The target is a bacterial DUF433 domain-containing protein.

Target sequence: MAILDWSQCPAVESVPGRLGGAWVFRNTRMPVSAVFENLEAGASIEEIIEQFDITREQINAVLEFAARSLDPAHATKSSVDAHSV

Starting antibody Fv, with heavy and light chains each numbered sequentially: VH: DVQLQESGPSLVKPSQTLSLTCSVTGDSIGEDYWSWIRKFPGNRLEYMGYVKYDETIPYNPSLKSRISITRDTSKNQYYLDLNSVTTEDTATYYCANSGARYWGQGTLVTVSA VL: DIVLTQSPATLSVTPGNSVSLSCRASQSVSYNPHWYQQKSHESPRLLIKAIFILLSGIPSRFSGSGSGTDFTLSINSVETEDFGMYFCQQQFGRRRTFGGGTKLEIK

All structures and binding outcomes here are computed predictions, not measurements.

## Candidate 1

Problem: Is light p.Ser30Met + light p.Phe52Val an upgrade?

Solution: No, it is a large predicted downgrade from the baseline, the starting design. Light Ser30 hydrogen-bonds to target Glu37 and Asn38, and light Phe52 rests against target Leu19 and Arg29. The candidate finds no reliable pose. Methionine lacks the hydroxyl and valine has less reach, so either could be responsible.

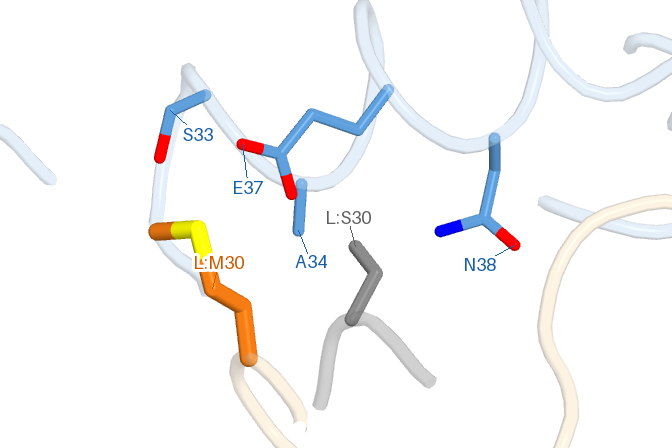
Light p.Ser30Met near target Glu37 and Asn38, with the old side chain gray, the new one orange and target residues blue. Only one of the repeated predictions is pictured each time, with dashes for its possible hydrogen bonds; some don't hold up in repeat predictions, and the text doesn't count them.

## Candidate 2

Problem: Would light p.Phe52Leu + light p.Phe92Asp make the binder better?

Solution: Probably not; it looks far worse, with no dependable placement. Both mutations remove aromatic rings, including the one at light 92 that covers target Glu37, Asn38 and Ala41. Aspartate there may also repel target Glu37.

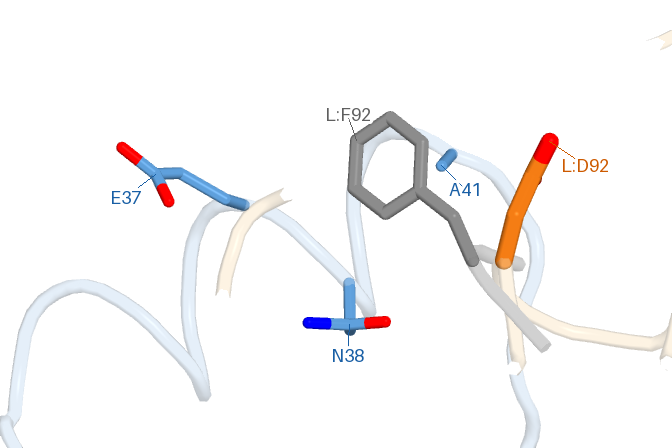
Light p.Phe92Asp, overlaid on the baseline pose, near target Glu37, Asn38 and Ala41.

## Candidate 3

Problem: Should I prioritize heavy p.Tyr33Arg + light p.Gly93Arg?

Solution: Yes, predicted binding rises. Heavy 33 trades packing against target Glu46 and Glu47 for a salt bridge to target Glu50. Light 93, which only grazed the target as glycine, now pairs with target Glu40 and leans on Ala41. Heavy Ser98 and light Asn32 gain hydrogen bonds to target Glu50 and Asn38, respectively, although heavy Asp32 sits unfavorably near that glutamate. Positive charge plausibly suits this acidic surface, and both mutations enter the baseline.

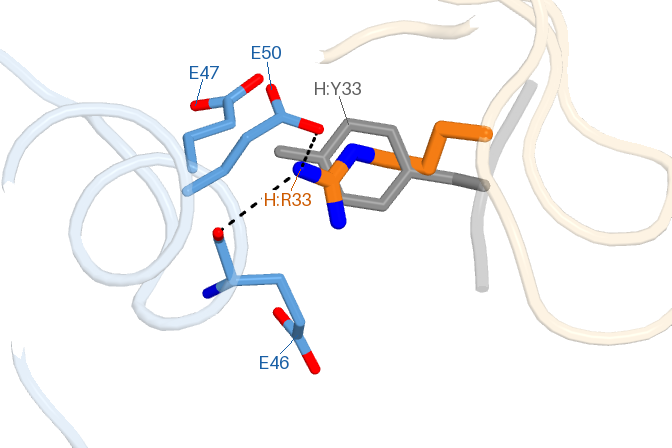
Heavy p.Tyr33Arg near target Glu46, Glu47 and Glu50.

## Candidate 4

Problem: Is heavy p.Arg33Ile + light p.Asn32His an upgrade?

Solution: No, the prediction is a steep downgrade, with no trustworthy pose. Isoleucine cannot keep the salt bridge to target Glu50. Light Asn32 hydrogen-bonds to target Asn38 and Gln51 while touching target Phe52, and a bulkier histidine may fit that space poorly.

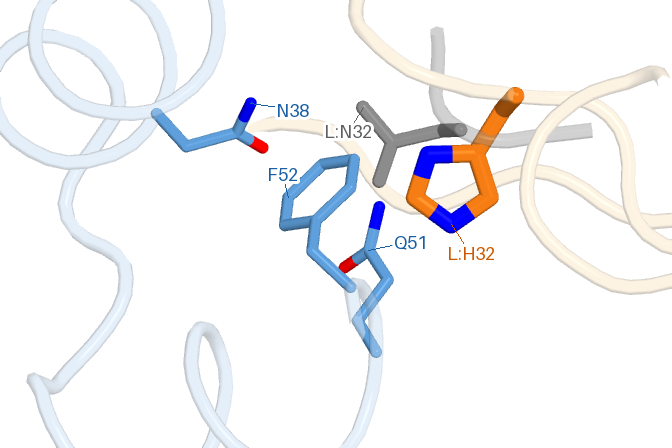
Light p.Asn32His, overlaid on the baseline pose, near target Asn38, Gln51 and Phe52.

## Candidate 5

Problem: Would heavy p.Arg33Tyr + light p.Phe92Tyr improve the binder?

Solution: Probably not; it looks worse. The restored heavy Tyr33 hydrogen-bonds to target Ser44 and lies against Glu47. Target Glu50 loses its bonds to heavy Arg33, Ser98 and the Gly99 backbone, and gaining light Lys49 as a partner apparently does not compensate. Light Tyr92 still covers target Asn38 and Ala41, but no longer Glu37.

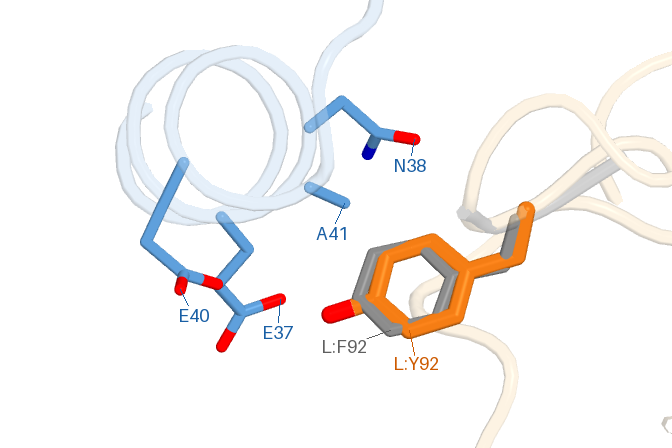
Light p.Phe92Tyr near target Glu37, Asn38, Glu40 and Ala41.

## Candidate 6

Problem: Should I put heavy p.Arg33Glu + light p.Asn32Ser high on my list?

Solution: No, predicted binding falls. Heavy Glu33 gives up the salt bridge and brings negative charge close to target Glu47, which loses its hydrogen bonds to heavy Tyr50 and Tyr59. Light Ser32 keeps only a backbone hydrogen bond with target Gln51. Charge repulsion and the shorter side chain may both contribute.

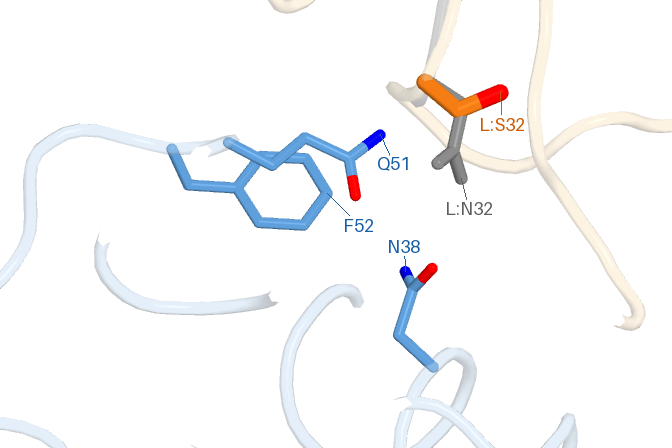
Light p.Asn32Ser near target Asn38, Gln51 and Phe52.

## Candidate 7

Problem: Is light p.Phe92Leu + light p.Arg93Glu an upgrade?

Solution: No, it is modelled as a major downgrade, without a credible pose. Leucine stays hydrophobic but lacks the flat ring that lies over target Glu37, Asn38 and Ala41. Glutamate at light 93 would turn the attraction to target Glu40 into repulsion.

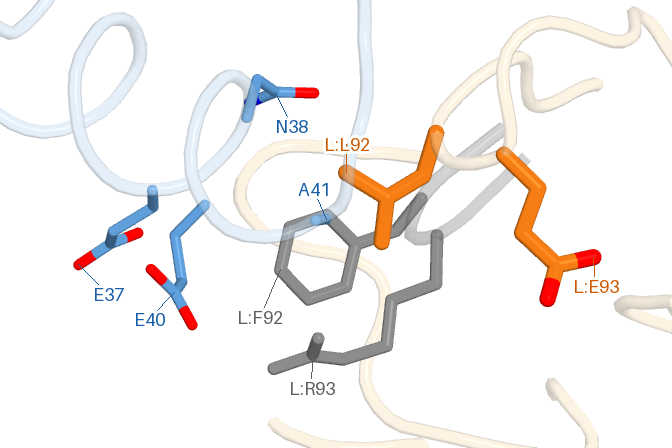
Light p.Phe92Leu + light p.Arg93Glu near target Glu37, Asn38, Glu40 and Ala41.

## Candidate 8

Problem: Would light p.Asn32Ala + light p.Ile53Met make a better binder?

Solution: Probably not; it looks much worse, and its placement is unresolved. Alanine removes the amide that bonds to target Asn38 and Gln51. Light Ile53 nestles against target Met30, Phe52 and Asp53, where a more flexible methionine may sit less snugly.

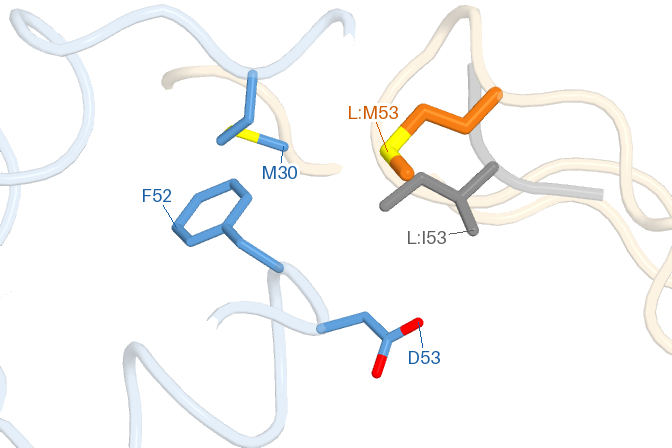
Light p.Ile53Met near target Met30, Phe52 and Asp53.

## Candidate 9

Problem: Does heavy p.Arg33Lys + light p.Asn32Ala deserve priority?

Solution: No, predicted binding falls sharply, and no convincing pose emerges. Lysine keeps the charge that pairs with target Glu50 but lacks arginine's broad hydrogen-bonding tip. Since the light Asn32 amide disappears too, lysine cannot be judged alone.

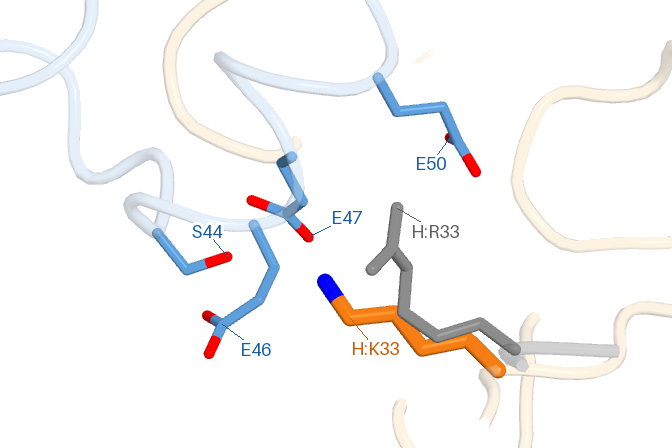
Heavy p.Arg33Lys, overlaid on the baseline pose, near target Ser44, Glu46, Glu47 and Glu50.

## Candidate 10

Problem: Is light p.Tyr31Asp + light p.Arg93Thr an upgrade?

Solution: No, a large downgrade is predicted, and the pose is uncertain. Light Tyr31 covers target Pro31 and Ala34, a nonpolar patch that probably suits aspartate poorly. Threonine at light 93 cannot form the salt bridge to target Glu40.

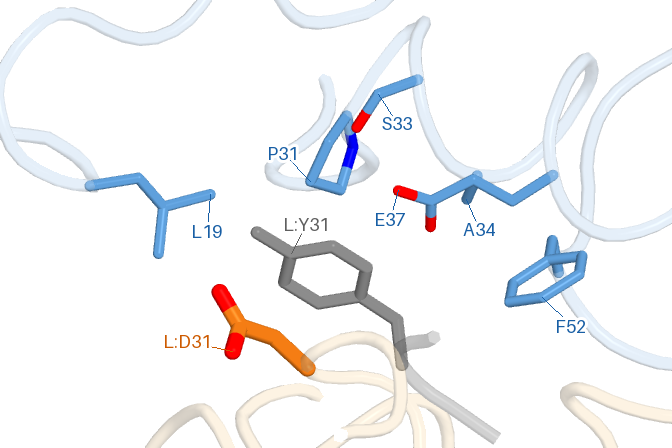
Light p.Tyr31Asp, overlaid on the baseline pose, near target Pro31 and Ala34.

## Candidate 11

Problem: Would light p.Gln91Ser + light p.Arg96Tyr make the binder better?

Solution: Probably, yes. Light Gln91 only presses against target Gln51, whereas the smaller serine hydrogen-bonds to it. Light Arg96 by now merely brushes target Glu50, and its tyrosine replacement just grazes target Glu47 and Gln51. Heavy Arg33 gains packing against target Glu47, and heavy Asp32 no longer crowds target Glu50. These changes seem to outweigh the hydrogen bonds lost from heavy Tyr59 to target Glu47 and from light Ser30 to target Asn38. Both mutations join the baseline, with their separate shares unknown.

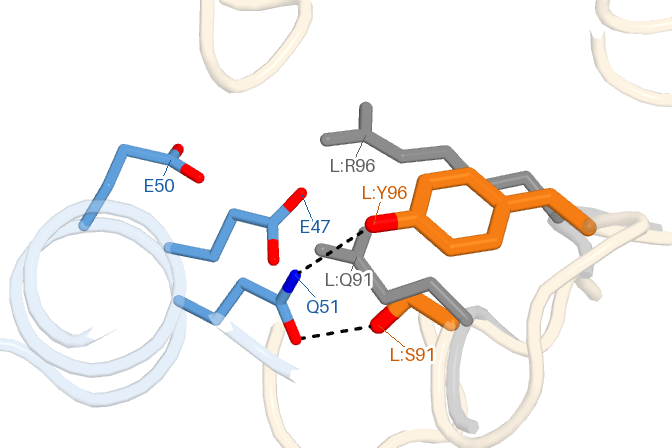
Light p.Gln91Ser + light p.Arg96Tyr near target Glu47, Glu50 and Gln51.

## Candidate 12

Problem: Should I prioritize heavy p.Ile29Val + light p.Asn32Ala?

Solution: No, predicted binding drops. Heavy 29 has no lasting target contact in either form. Light Ala32 only skims target Asn38, Gln51 and Phe52, losing asparagine's hydrogen bonds. That is the likelier cause, even though light Ser30 regains its bond to target Asn38.

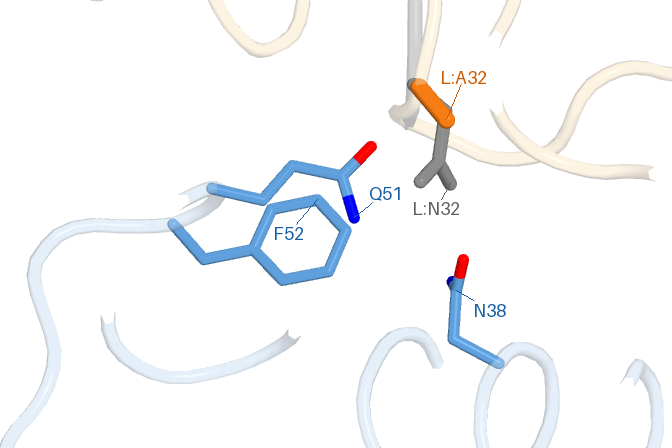
Light p.Asn32Ala near target Asn38, Gln51 and Phe52.

## Candidate 13

Problem: Is heavy p.Pro58Tyr + light p.Asn32Ala an upgrade?

Solution: No, it is a severe predicted downgrade, with no reliable pose. The light Asn32 hydrogen bonds are again unavailable. Heavy Pro58 does not steadily touch the target, so any added harm may come from reshaping its loop.

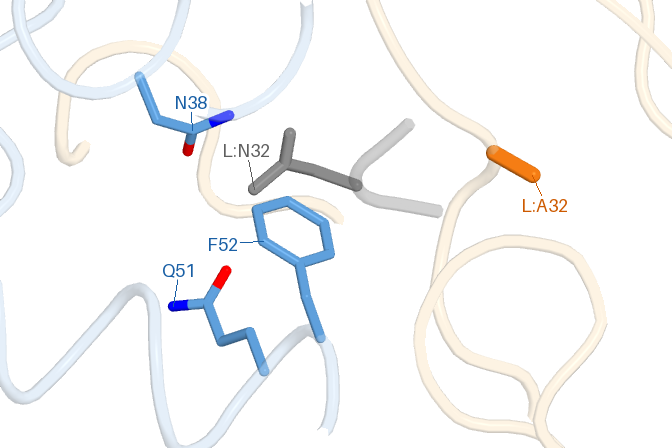
Light p.Asn32Ala, overlaid on the baseline pose, near target Asn38, Gln51 and Phe52.

## Candidate 14

Problem: Would heavy p.Glu31Arg + light p.Asn32Ala improve the binder?

Solution: Probably not; it looks worse. Neither glutamate nor arginine at heavy 31 engages the target, so the added positive charge finds no partner there. Light Ala32 again sits loosely by target Asn38, Gln51 and Phe52, while light Ser30 bonds to that asparagine.

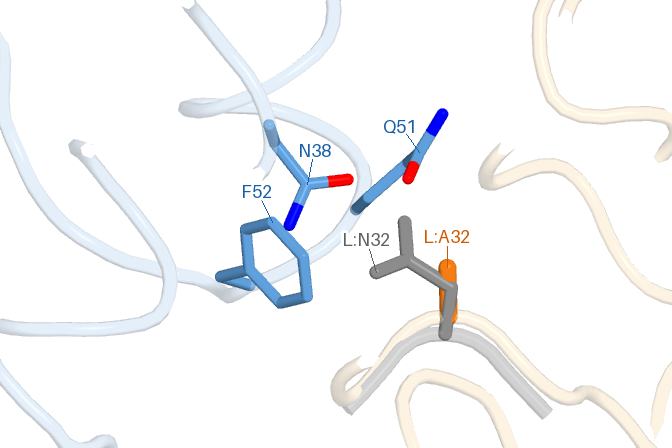
Light p.Asn32Ala beside target Asn38, Gln51 and Phe52.

## Candidate 15

Problem: Is light p.Asn32Ala + light p.Ile51Val worth prioritizing?

Solution: No, binding is expected to fall. Light 51 makes no consistent target contact before or after. Light Ala32 brushes target Asn38 and Phe52 and misses Gln51, and light Ser30 again picks up target Asn38. The recurring decline with different partner mutations points to the missing amide, although alanine is never tested alone.

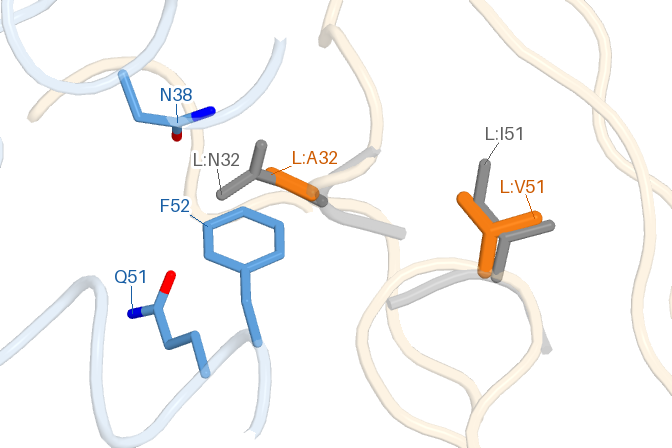
Light p.Asn32Ala + light p.Ile51Val, with target Asn38, Gln51 and Phe52.

## Candidate 16

Problem: Is heavy p.Ile29Val + light p.Val29Leu an upgrade?

Solution: No, it is a large predicted downgrade. Neither position holds a target contact before or after, yet light Asn32 loses its hydrogen bonds to target Asn38 and Gln51. Target Glu50 loses its bond to the heavy Gly99 backbone and has heavy Asp32 close by again. New contacts from light Ser30 to target Asn38 and light Tyr31 to target Met30 appear not to compensate. The mutations may shift the loops from beneath.

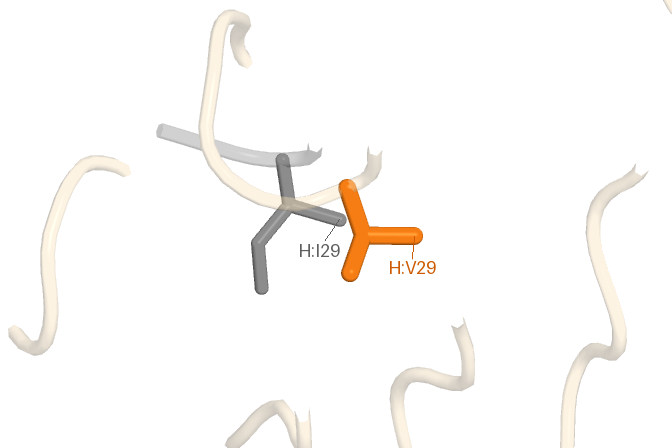
Heavy p.Ile29Val, with no target residue close enough to draw.

## The final design

Candidate 11 is the best overall, carrying heavy p.Tyr33Arg + light p.Gln91Ser + light p.Gly93Arg + light p.Arg96Tyr. It is predicted to bind far better than the starting design, with moderate confidence in the interface.

Final sequence: VH: DVQLQESGPSLVKPSQTLSLTCSVTGDSIGEDRWSWIRKFPGNRLEYMGYVKYDETIPYNPSLKSRISITRDTSKNQYYLDLNSVTTEDTATYYCANSGARYWGQGTLVTVSA VL: DIVLTQSPATLSVTPGNSVSLSCRASQSVSYNPHWYQQKSHESPRLLIKAIFILLSGIPSRFSGSGSGTDFTLSINSVETEDFGMYFCQQSFRRRYTFGGGTKLEIK

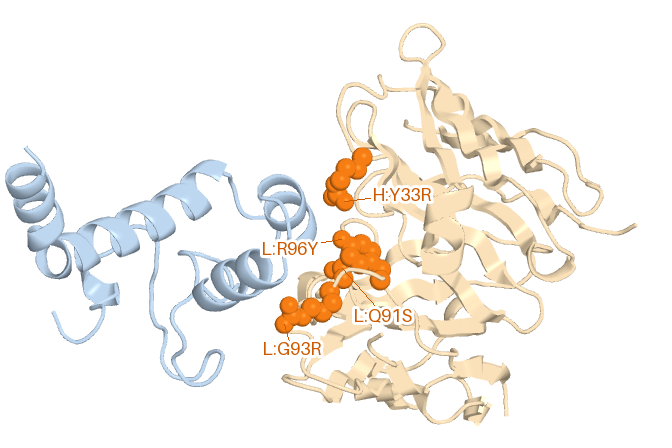
The whole final complex, with the target pale blue, the binder pale orange and side chains that differ from the start as orange spheres.

## What this target wants

The predictions favor positive side chains that reach the target's acidic residues. Heavy Arg33 pairs with target Glu47 and Glu50, heavy Lys52 with Glu46, light Arg93 with Glu40, light Arg94 with Glu47, and light Lys49 with Asp53.

They also favor compact polar groups: light Asn32 at target Asn38 and Gln51, light Ser91 at Gln51, and light Ser30 at Glu37. Heavy Tyr50 and the heavy Gly99 backbone add hydrogen bonds to target Glu47 and Glu50, respectively.

Aromatic rings supply much of the modelled packing. Light Tyr31 covers target Pro31 and Ala34, light Phe52 covers Leu19 and Arg29, and light Phe92 covers Glu37, Asn38 and Ala41. Light Ala50 and Ile53 sit against target Phe52.

The predictions disfavor acidic side chains facing the target's glutamates, replacing light Asn32 or those rings, and assuming that loop residues without target contacts are free to change. Because all mutations come in pairs, each single-position preference remains an inference.